Minibinder variants against chloroplastic elongation factor Ts

The target is chloroplastic elongation factor Ts from Cyanidium caldarium.

Target sequence: MSNKSSKTSKVSIDLIKQLREKTGVSIKDCKEALRKHDGDIAKALREIQEQGSAIAQEKHNRITVHGRIASYIHINNRMGSLVEINCETDSAANSEEFAKLCQHIAMQIVACPEIKYVKFEDIPEEIKNHYIEVESQSKDLQDKPAQSKNKIIRGRIDKKLRRMCLLDQANIKDDKVTVNDLIKEKINKFKENIQINRFARFTIGEKI

Starting binder sequence: MSPLEKAKVKLEELKQAARELKKEVRTEEAEKALDMFDFYIFLTWIAIKDGKSIEEVNEPLNEAMYVQKVVEAAIARQN

This is the structural model for those sequences.
């Protein structure tokens, strides 16, 4: 490919800095997005966010054989977590940014006492069916048409089940995004798949 | 103003304070303190969102207010 950069338009350094501060992505990616959108930061930001989601989906099936174990013990010594987070390369696994991600997720787990699963797809079908059965017996649904009733049930169950899923929790550092959004952001930065594999959460005195 | 409304107002003040303090953090000590501040802010937010009792909301809220002072002290030690 010999004709790579002939179409590069000029973009203000100030605009590149603003977009980088908002997104955390490379200067090259910020410049490309701004050039594509004629300096419109809002459109460039939206494209970077959409690209991060597309990159995460493209990399979803990649095998992750490296990673870190991280733990967090809360300062009161009464709550703690252990988590395995996987990535594709040893270089990523050993990086400071990956270590900080793992510590962030370990704290996140302690902050979320209702989680039992990493993601919605990890919830056993038996558990999902139980919630469906219970919700279908709700008195406020008795007189509704089947099609309307099924939609309401599906929405209620989805809400309840996602409270148990780590990826669906609001990020402890920014409650406007989810843990899944954070993982997608990191996949985009590392350019490799990253997966939370499993976790354990303990609180003194809890019964199993 | 009800106790819950007071807690919501205080939470928004703490979230703004966390954003401002984050700009001043330069050391690992201050980063760890800010992480703890974020943690208790989040616990307060989720308690309110989940409709917990005012006692259950105020517990993490009070911890957040204490940790705010810890963050400010850590930043002061940065020079």

All structures and effects on binding described here are predicted by computation, and none has been measured.

The first design carries the binder swap F42Y, in helix 2, and predicted binding is essentially unchanged from the starting sequence, which serves as the reference. Like phenylalanine, tyrosine lies against target A111, C112, A170, N171 and I172, and it adds a hydrogen bond to the A170 backbone. Elsewhere, binder D50 loses its salt bridge to target R163, which may offset the new bond. F42 stays.

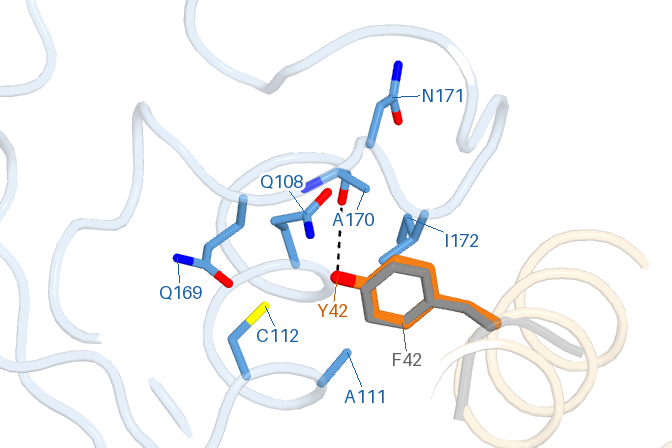
F42Y near target A111, C112 and A170 to I172, with the old side chain in gray, the new one in orange and target residues in blue. In every panel, a dashed line is a polar contact in that particular model; a bond that most other predictions lack is treated as absent in the text.

L43Y, one position along helix 2, is predicted to destabilize the complex. Either side chain rests on target A111, but the surroundings shift. Binder F39 and I46 gain contact with target M79 and P113, respectively, while binder D38 loses its salt bridge to target K173, Y40 its packing against H74, and F42 its contact with N171. The cost may lie in this rearrangement, and leucine is kept.

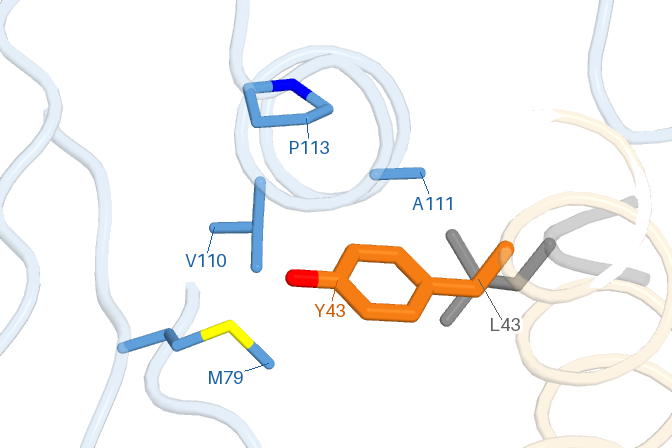
L43Y with target M79, V110, A111 and P113.

With D38Q in helix 2, predicted affinity rises. The aspartate forms a salt bridge with target K173, whereas the longer, neutral glutamine lies against that lysine. Binder D35 already pairs with K173, so a second negative charge may be worth less here than close packing by a polar side chain. This design becomes the reference.

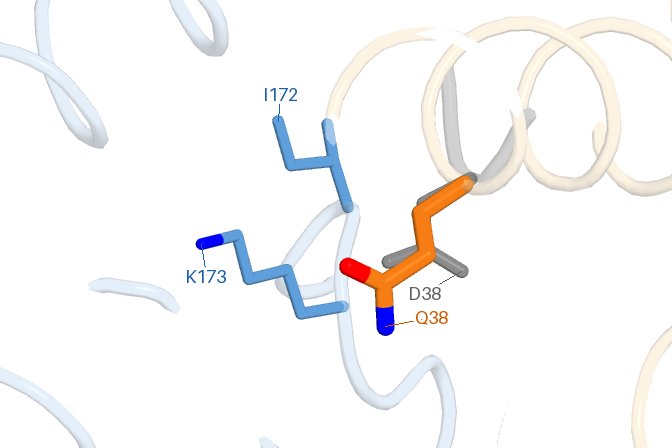
D38Q beside target I172 and K173.

W45F, also in helix 2, leaves predicted binding about where it is. Tryptophan covers target A170 and D175 and donates a hydrogen bond to D175. The smaller phenylalanine has no donor and keeps only the packing against D175. Binder M36 meanwhile reaches target I75, a possible compensation, and binder D50 comes near the like-charged target E114. The reference retains W45.

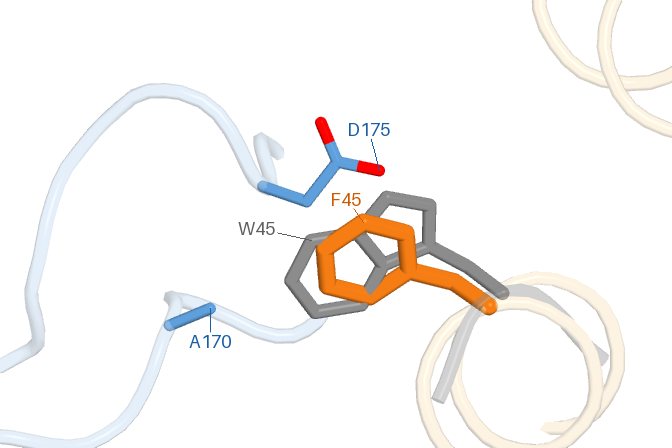
W45F with target A170 and D175.

Predicted affinity increases with M36L in helix 2. Methionine only grazes target Y72, H74 and M107, and leucine is similarly loose against them while also brushing I75. So small a difference hardly explains the gain, though leucine is less flexible and may cost less to hold in place. The new reference carries D38Q+M36L.

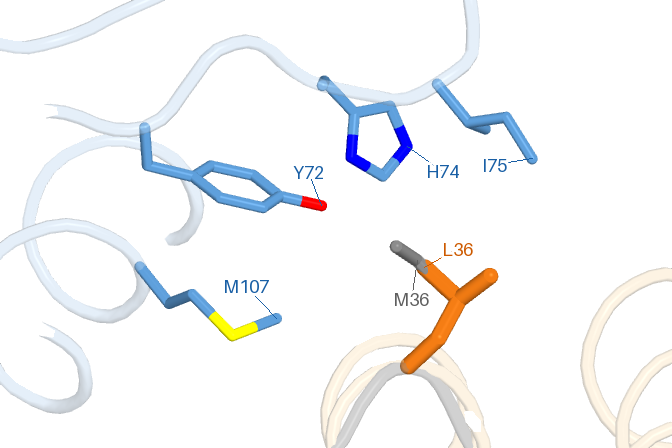
M36L near target Y72, H74, I75 and M107, with the old binder superimposed on the new pose.

L43Y is tried on this updated reference, and predicted affinity falls. Tyrosine now extends beyond target A111 to M79 and P113, binder F39 also meets M79, and binder K22 and Q38 form hydrogen bonds to the backbone of target K173. Against that, binder E31 loses a salt bridge to target K100, and binder F42 and W45 part from target N171 and A170, respectively. The added contacts apparently fail to repay the disturbance, and the swap is dropped.

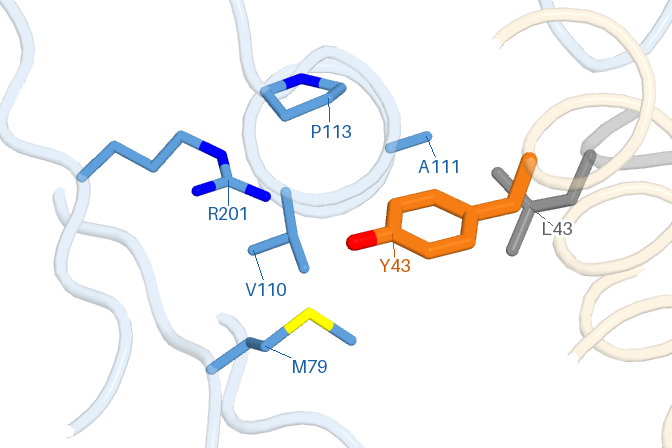
L43Y among target M79, V110, A111, P113 and R201.

P3E, near the start of helix 1, has no clear effect on predicted affinity. Neither proline nor glutamate makes lasting contact with the target, which fits the outcome. Small shifts appear elsewhere: binder L36 meets target I75, binder Y40 loses its packing against target H74, and binder K49 approaches the similarly positive target R163. P3 remains.

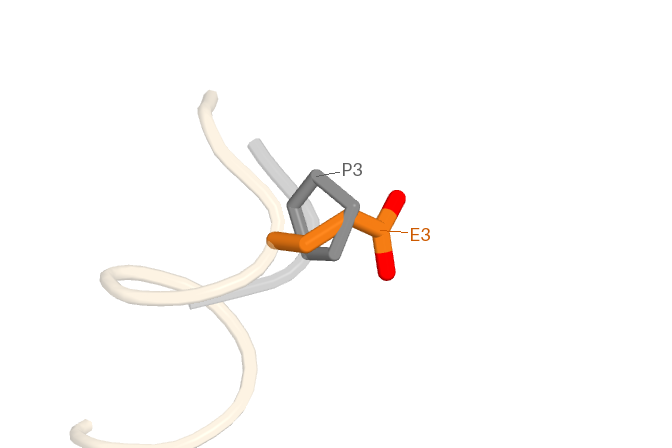
P3E, with no target residue near enough to draw.

Predicted binding is reduced by Q38I in helix 2. Where glutamine lies along target K173, isoleucine only skims I172 and K173. Binder F42 also loses contact with target C112 and N171, and the salt bridge from binder E31 to target K100 breaks. Isoleucine branches close to the backbone and, like aspartate, is shorter than glutamine, so this position may need a longer, flexible polar side chain. Q38 is kept.

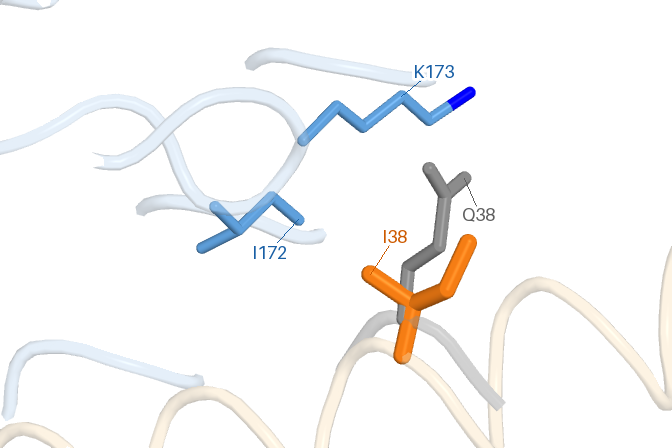
Q38I beside target I172 and K173.

V67F, in helix 3, is predicted to stabilize the complex. Valine does not consistently reach the target, but the phenylalanine ring settles against target I75. Binder L36 also comes into firm contact with target I75 and M107, although binder E31 gives up its salt bridge to target K100. A likely reading is that F67 and L36 together bury a hydrophobic patch around I75. The reference is now D38Q+M36L+V67F.

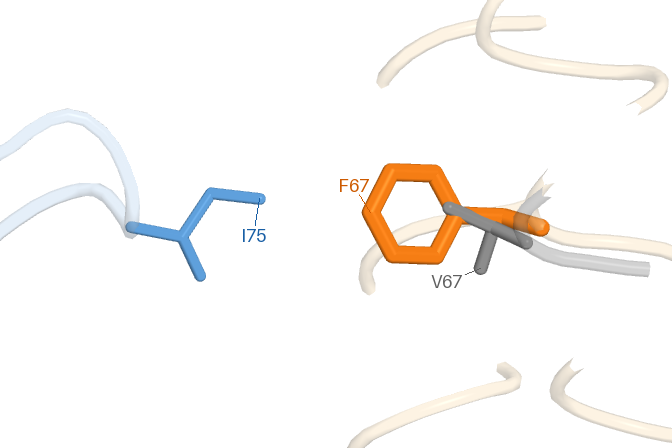
V67F with target I75.

The design with E31Q, in helix 2, shows about the same predicted affinity as the reference. Glutamate at this point makes only glancing contact with target K100, and glutamine does no more with target K173, so the charge seems dispensable. Binder F67 slips off target I75 with no evident penalty. The swap is not carried forward.

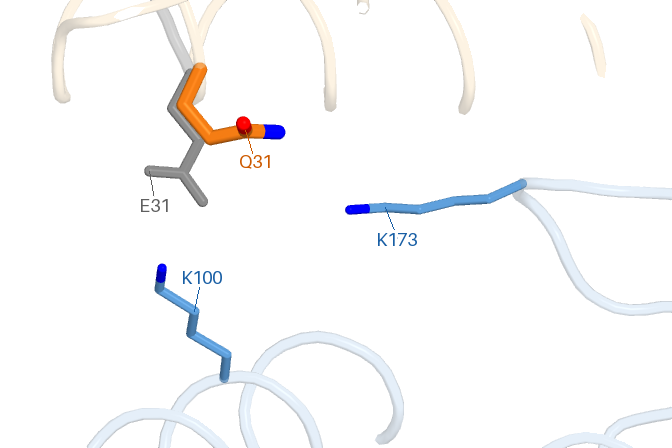
E31Q with target K100 and K173.

Predicted affinity decreases with Y40N in helix 2. Tyrosine both leans against target H74 and forms a hydrogen bond with it, while the much shorter asparagine holds no stable contact with the target. Binder L36 and F67 also leave target I75. Binder E31 regains its salt bridge to target K100, and binder K49 nears the like charge of target R163. The reach and surface of the ring probably matter, so Y40 stays.

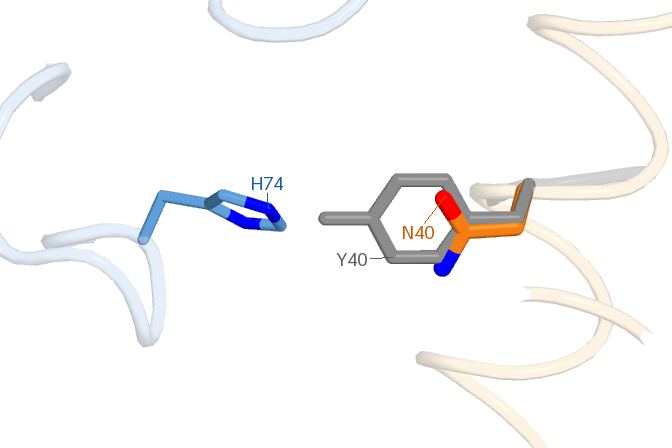
Y40N next to target H74.

After R19K in helix 1, predicted binding is effectively unchanged. The swap preserves the positive charge, and neither side chain engages the target in a sustained way. The salt bridge between binder E31 and target K100 reappears without a clear benefit, another sign that it contributes little. The reference keeps R19.

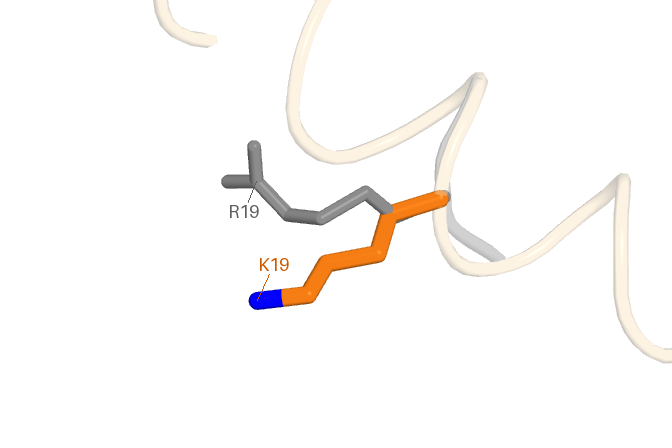
R19K, with no target residue within drawing distance.

L43Q in helix 2 is predicted to neither stabilize nor destabilize the complex appreciably. Leucine's nonpolar contact with target A111 gives way to a hydrogen bond from glutamine to the backbone of the same residue, and binder L36 loses its packing against target M107. One kind of contact seems able to stand in for the other at position 43. Leucine is retained.

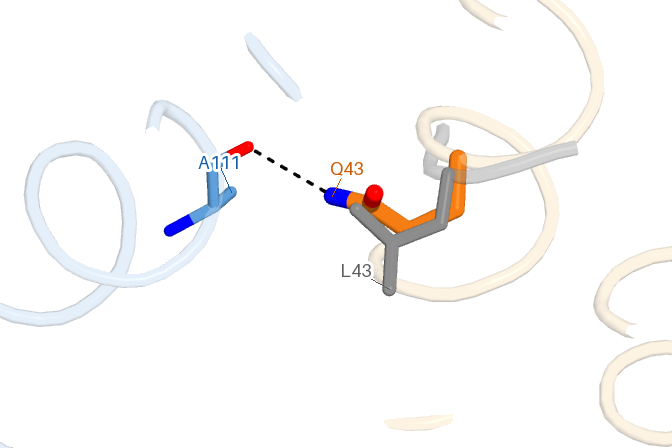
L43Q with target A111.

With D50Q in helix 2, predicted affinity falls. Aspartate forms a salt bridge with target R163, whereas glutamine instead makes a hydrogen bond to target E114. No other contacts change, which suggests that the neutral bond is a poor substitute for the charge pair. D50 stays in the reference.

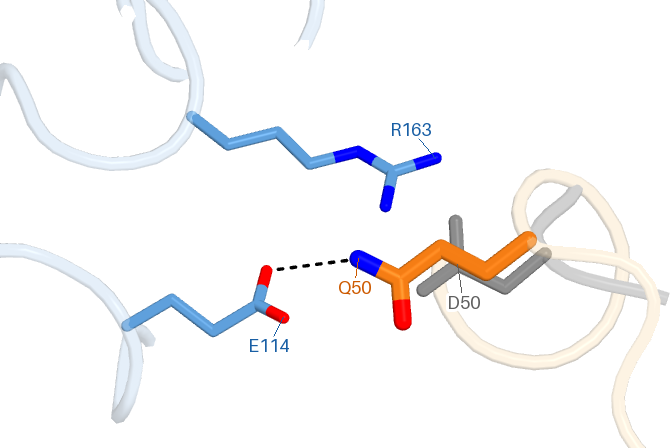
D50Q with target E114 and R163.

F67M in helix 3 reduces predicted binding. Methionine does not maintain the ring's contact with target I75, binder L36 leaves I75 too, and binder Y40 no longer lies against target H74. The returning salt bridge from binder E31 to target K100 does not make up the difference. Since valine also trails phenylalanine, a large, rigid side chain appears to suit this site, and F67 is kept.

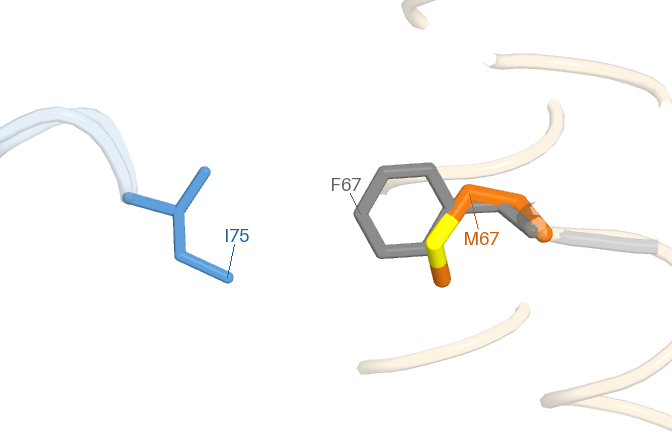
F67M near target I75.

D35E in helix 2 is predicted to destabilize the complex. Glutamate keeps both the contact with target M107 and the salt bridge to target K173. The losses come elsewhere, as binder L36, L43 and F67 separate from target M107, A111 and I75, respectively. Fitting an extra methylene into the same interactions may nudge the binder away from these nonpolar surfaces. Aspartate remains.

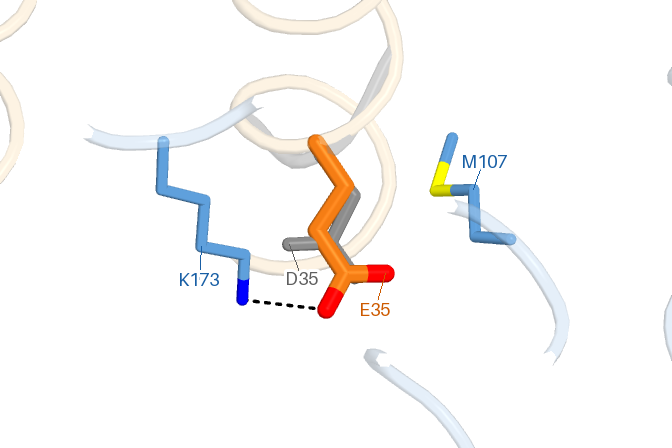
D35E with target M107 and K173.

Predicted affinity holds roughly steady with L43W in helix 2. Tryptophan keeps leucine's contact with target A111, forms a hydrogen bond to its backbone and reaches target M79. In exchange, binder L36 loses target M107, binder F42 loses target N171, and binder K49 sits near the positive target R163. Because this larger ring is tolerated, bulk alone cannot explain the tyrosine results, and the contacts leave that difference unresolved. L43 is kept.

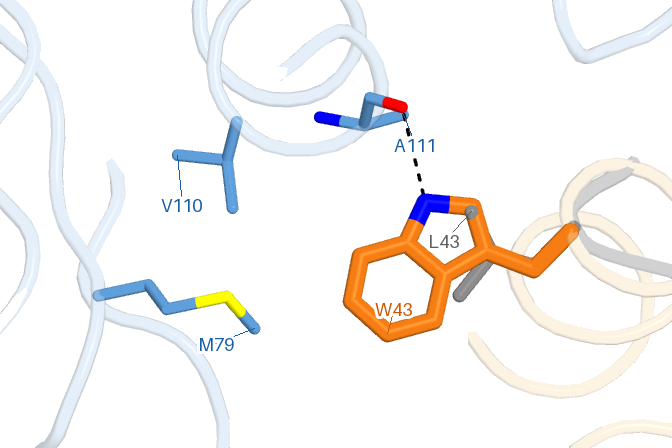
L43W with target M79, V110 and A111.

The best design overall is D38Q+M36L+V67F, and its predicted binding is greatly improved over that of the starting binder. Its interface is modelled with confidence.

Final binder sequence: MSPLEKAKVKLEELKQAARELKKEVRTEEAEKALDLFQFYIFLTWIAIKDGKSIEEVNEPLNEAMYFQKVVEAAIARQN

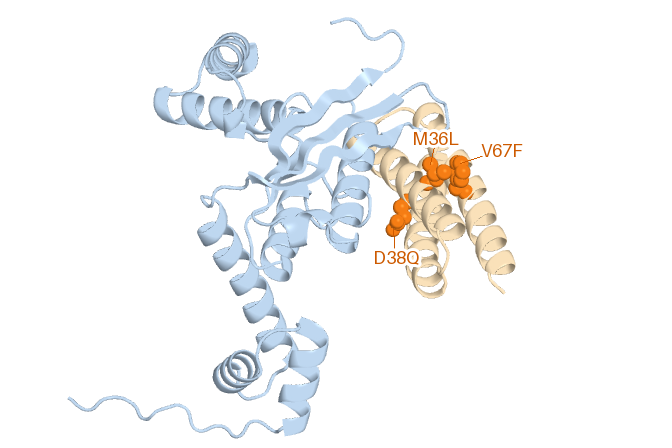
The whole final complex, with the target in pale blue, the binder in pale orange and the side chains changed by D38Q+M36L+V67F as orange spheres.

The predictions favor a binder that presents a largely aromatic face along helix 2. Binder F39 covers target H74, M107, V110 and A111, though no swap tests it, and binder F42 spans target A111, C112 and A170 to I172. Binder Y40 supplies a ring and a hydrogen bond for target H74, and binder W45 lies over target A170 and D175. Tyrosine at 42 and phenylalanine at 45 are tolerated, as are glutamine and tryptophan at 43. Around target I75, the preferred binder residues are leucine at 36 and phenylalanine at 67, the latter bringing helix 3 into the interface.

Among the polar positions, the predictions favor a short aspartate at binder 35 and a neutral glutamine at 38 for target K173, and an aspartate at 50 for target R163. Binder K15 pairs with target D175 but is untested, while the swaps at binder positions 3, 19 and 31 make little difference. The binder residues to avoid, on predicted affinity, are glutamate at 35, methionine at 36, aspartate or isoleucine at 38, asparagine at 40, tyrosine at 43, glutamine at 50, and valine or methionine at 67.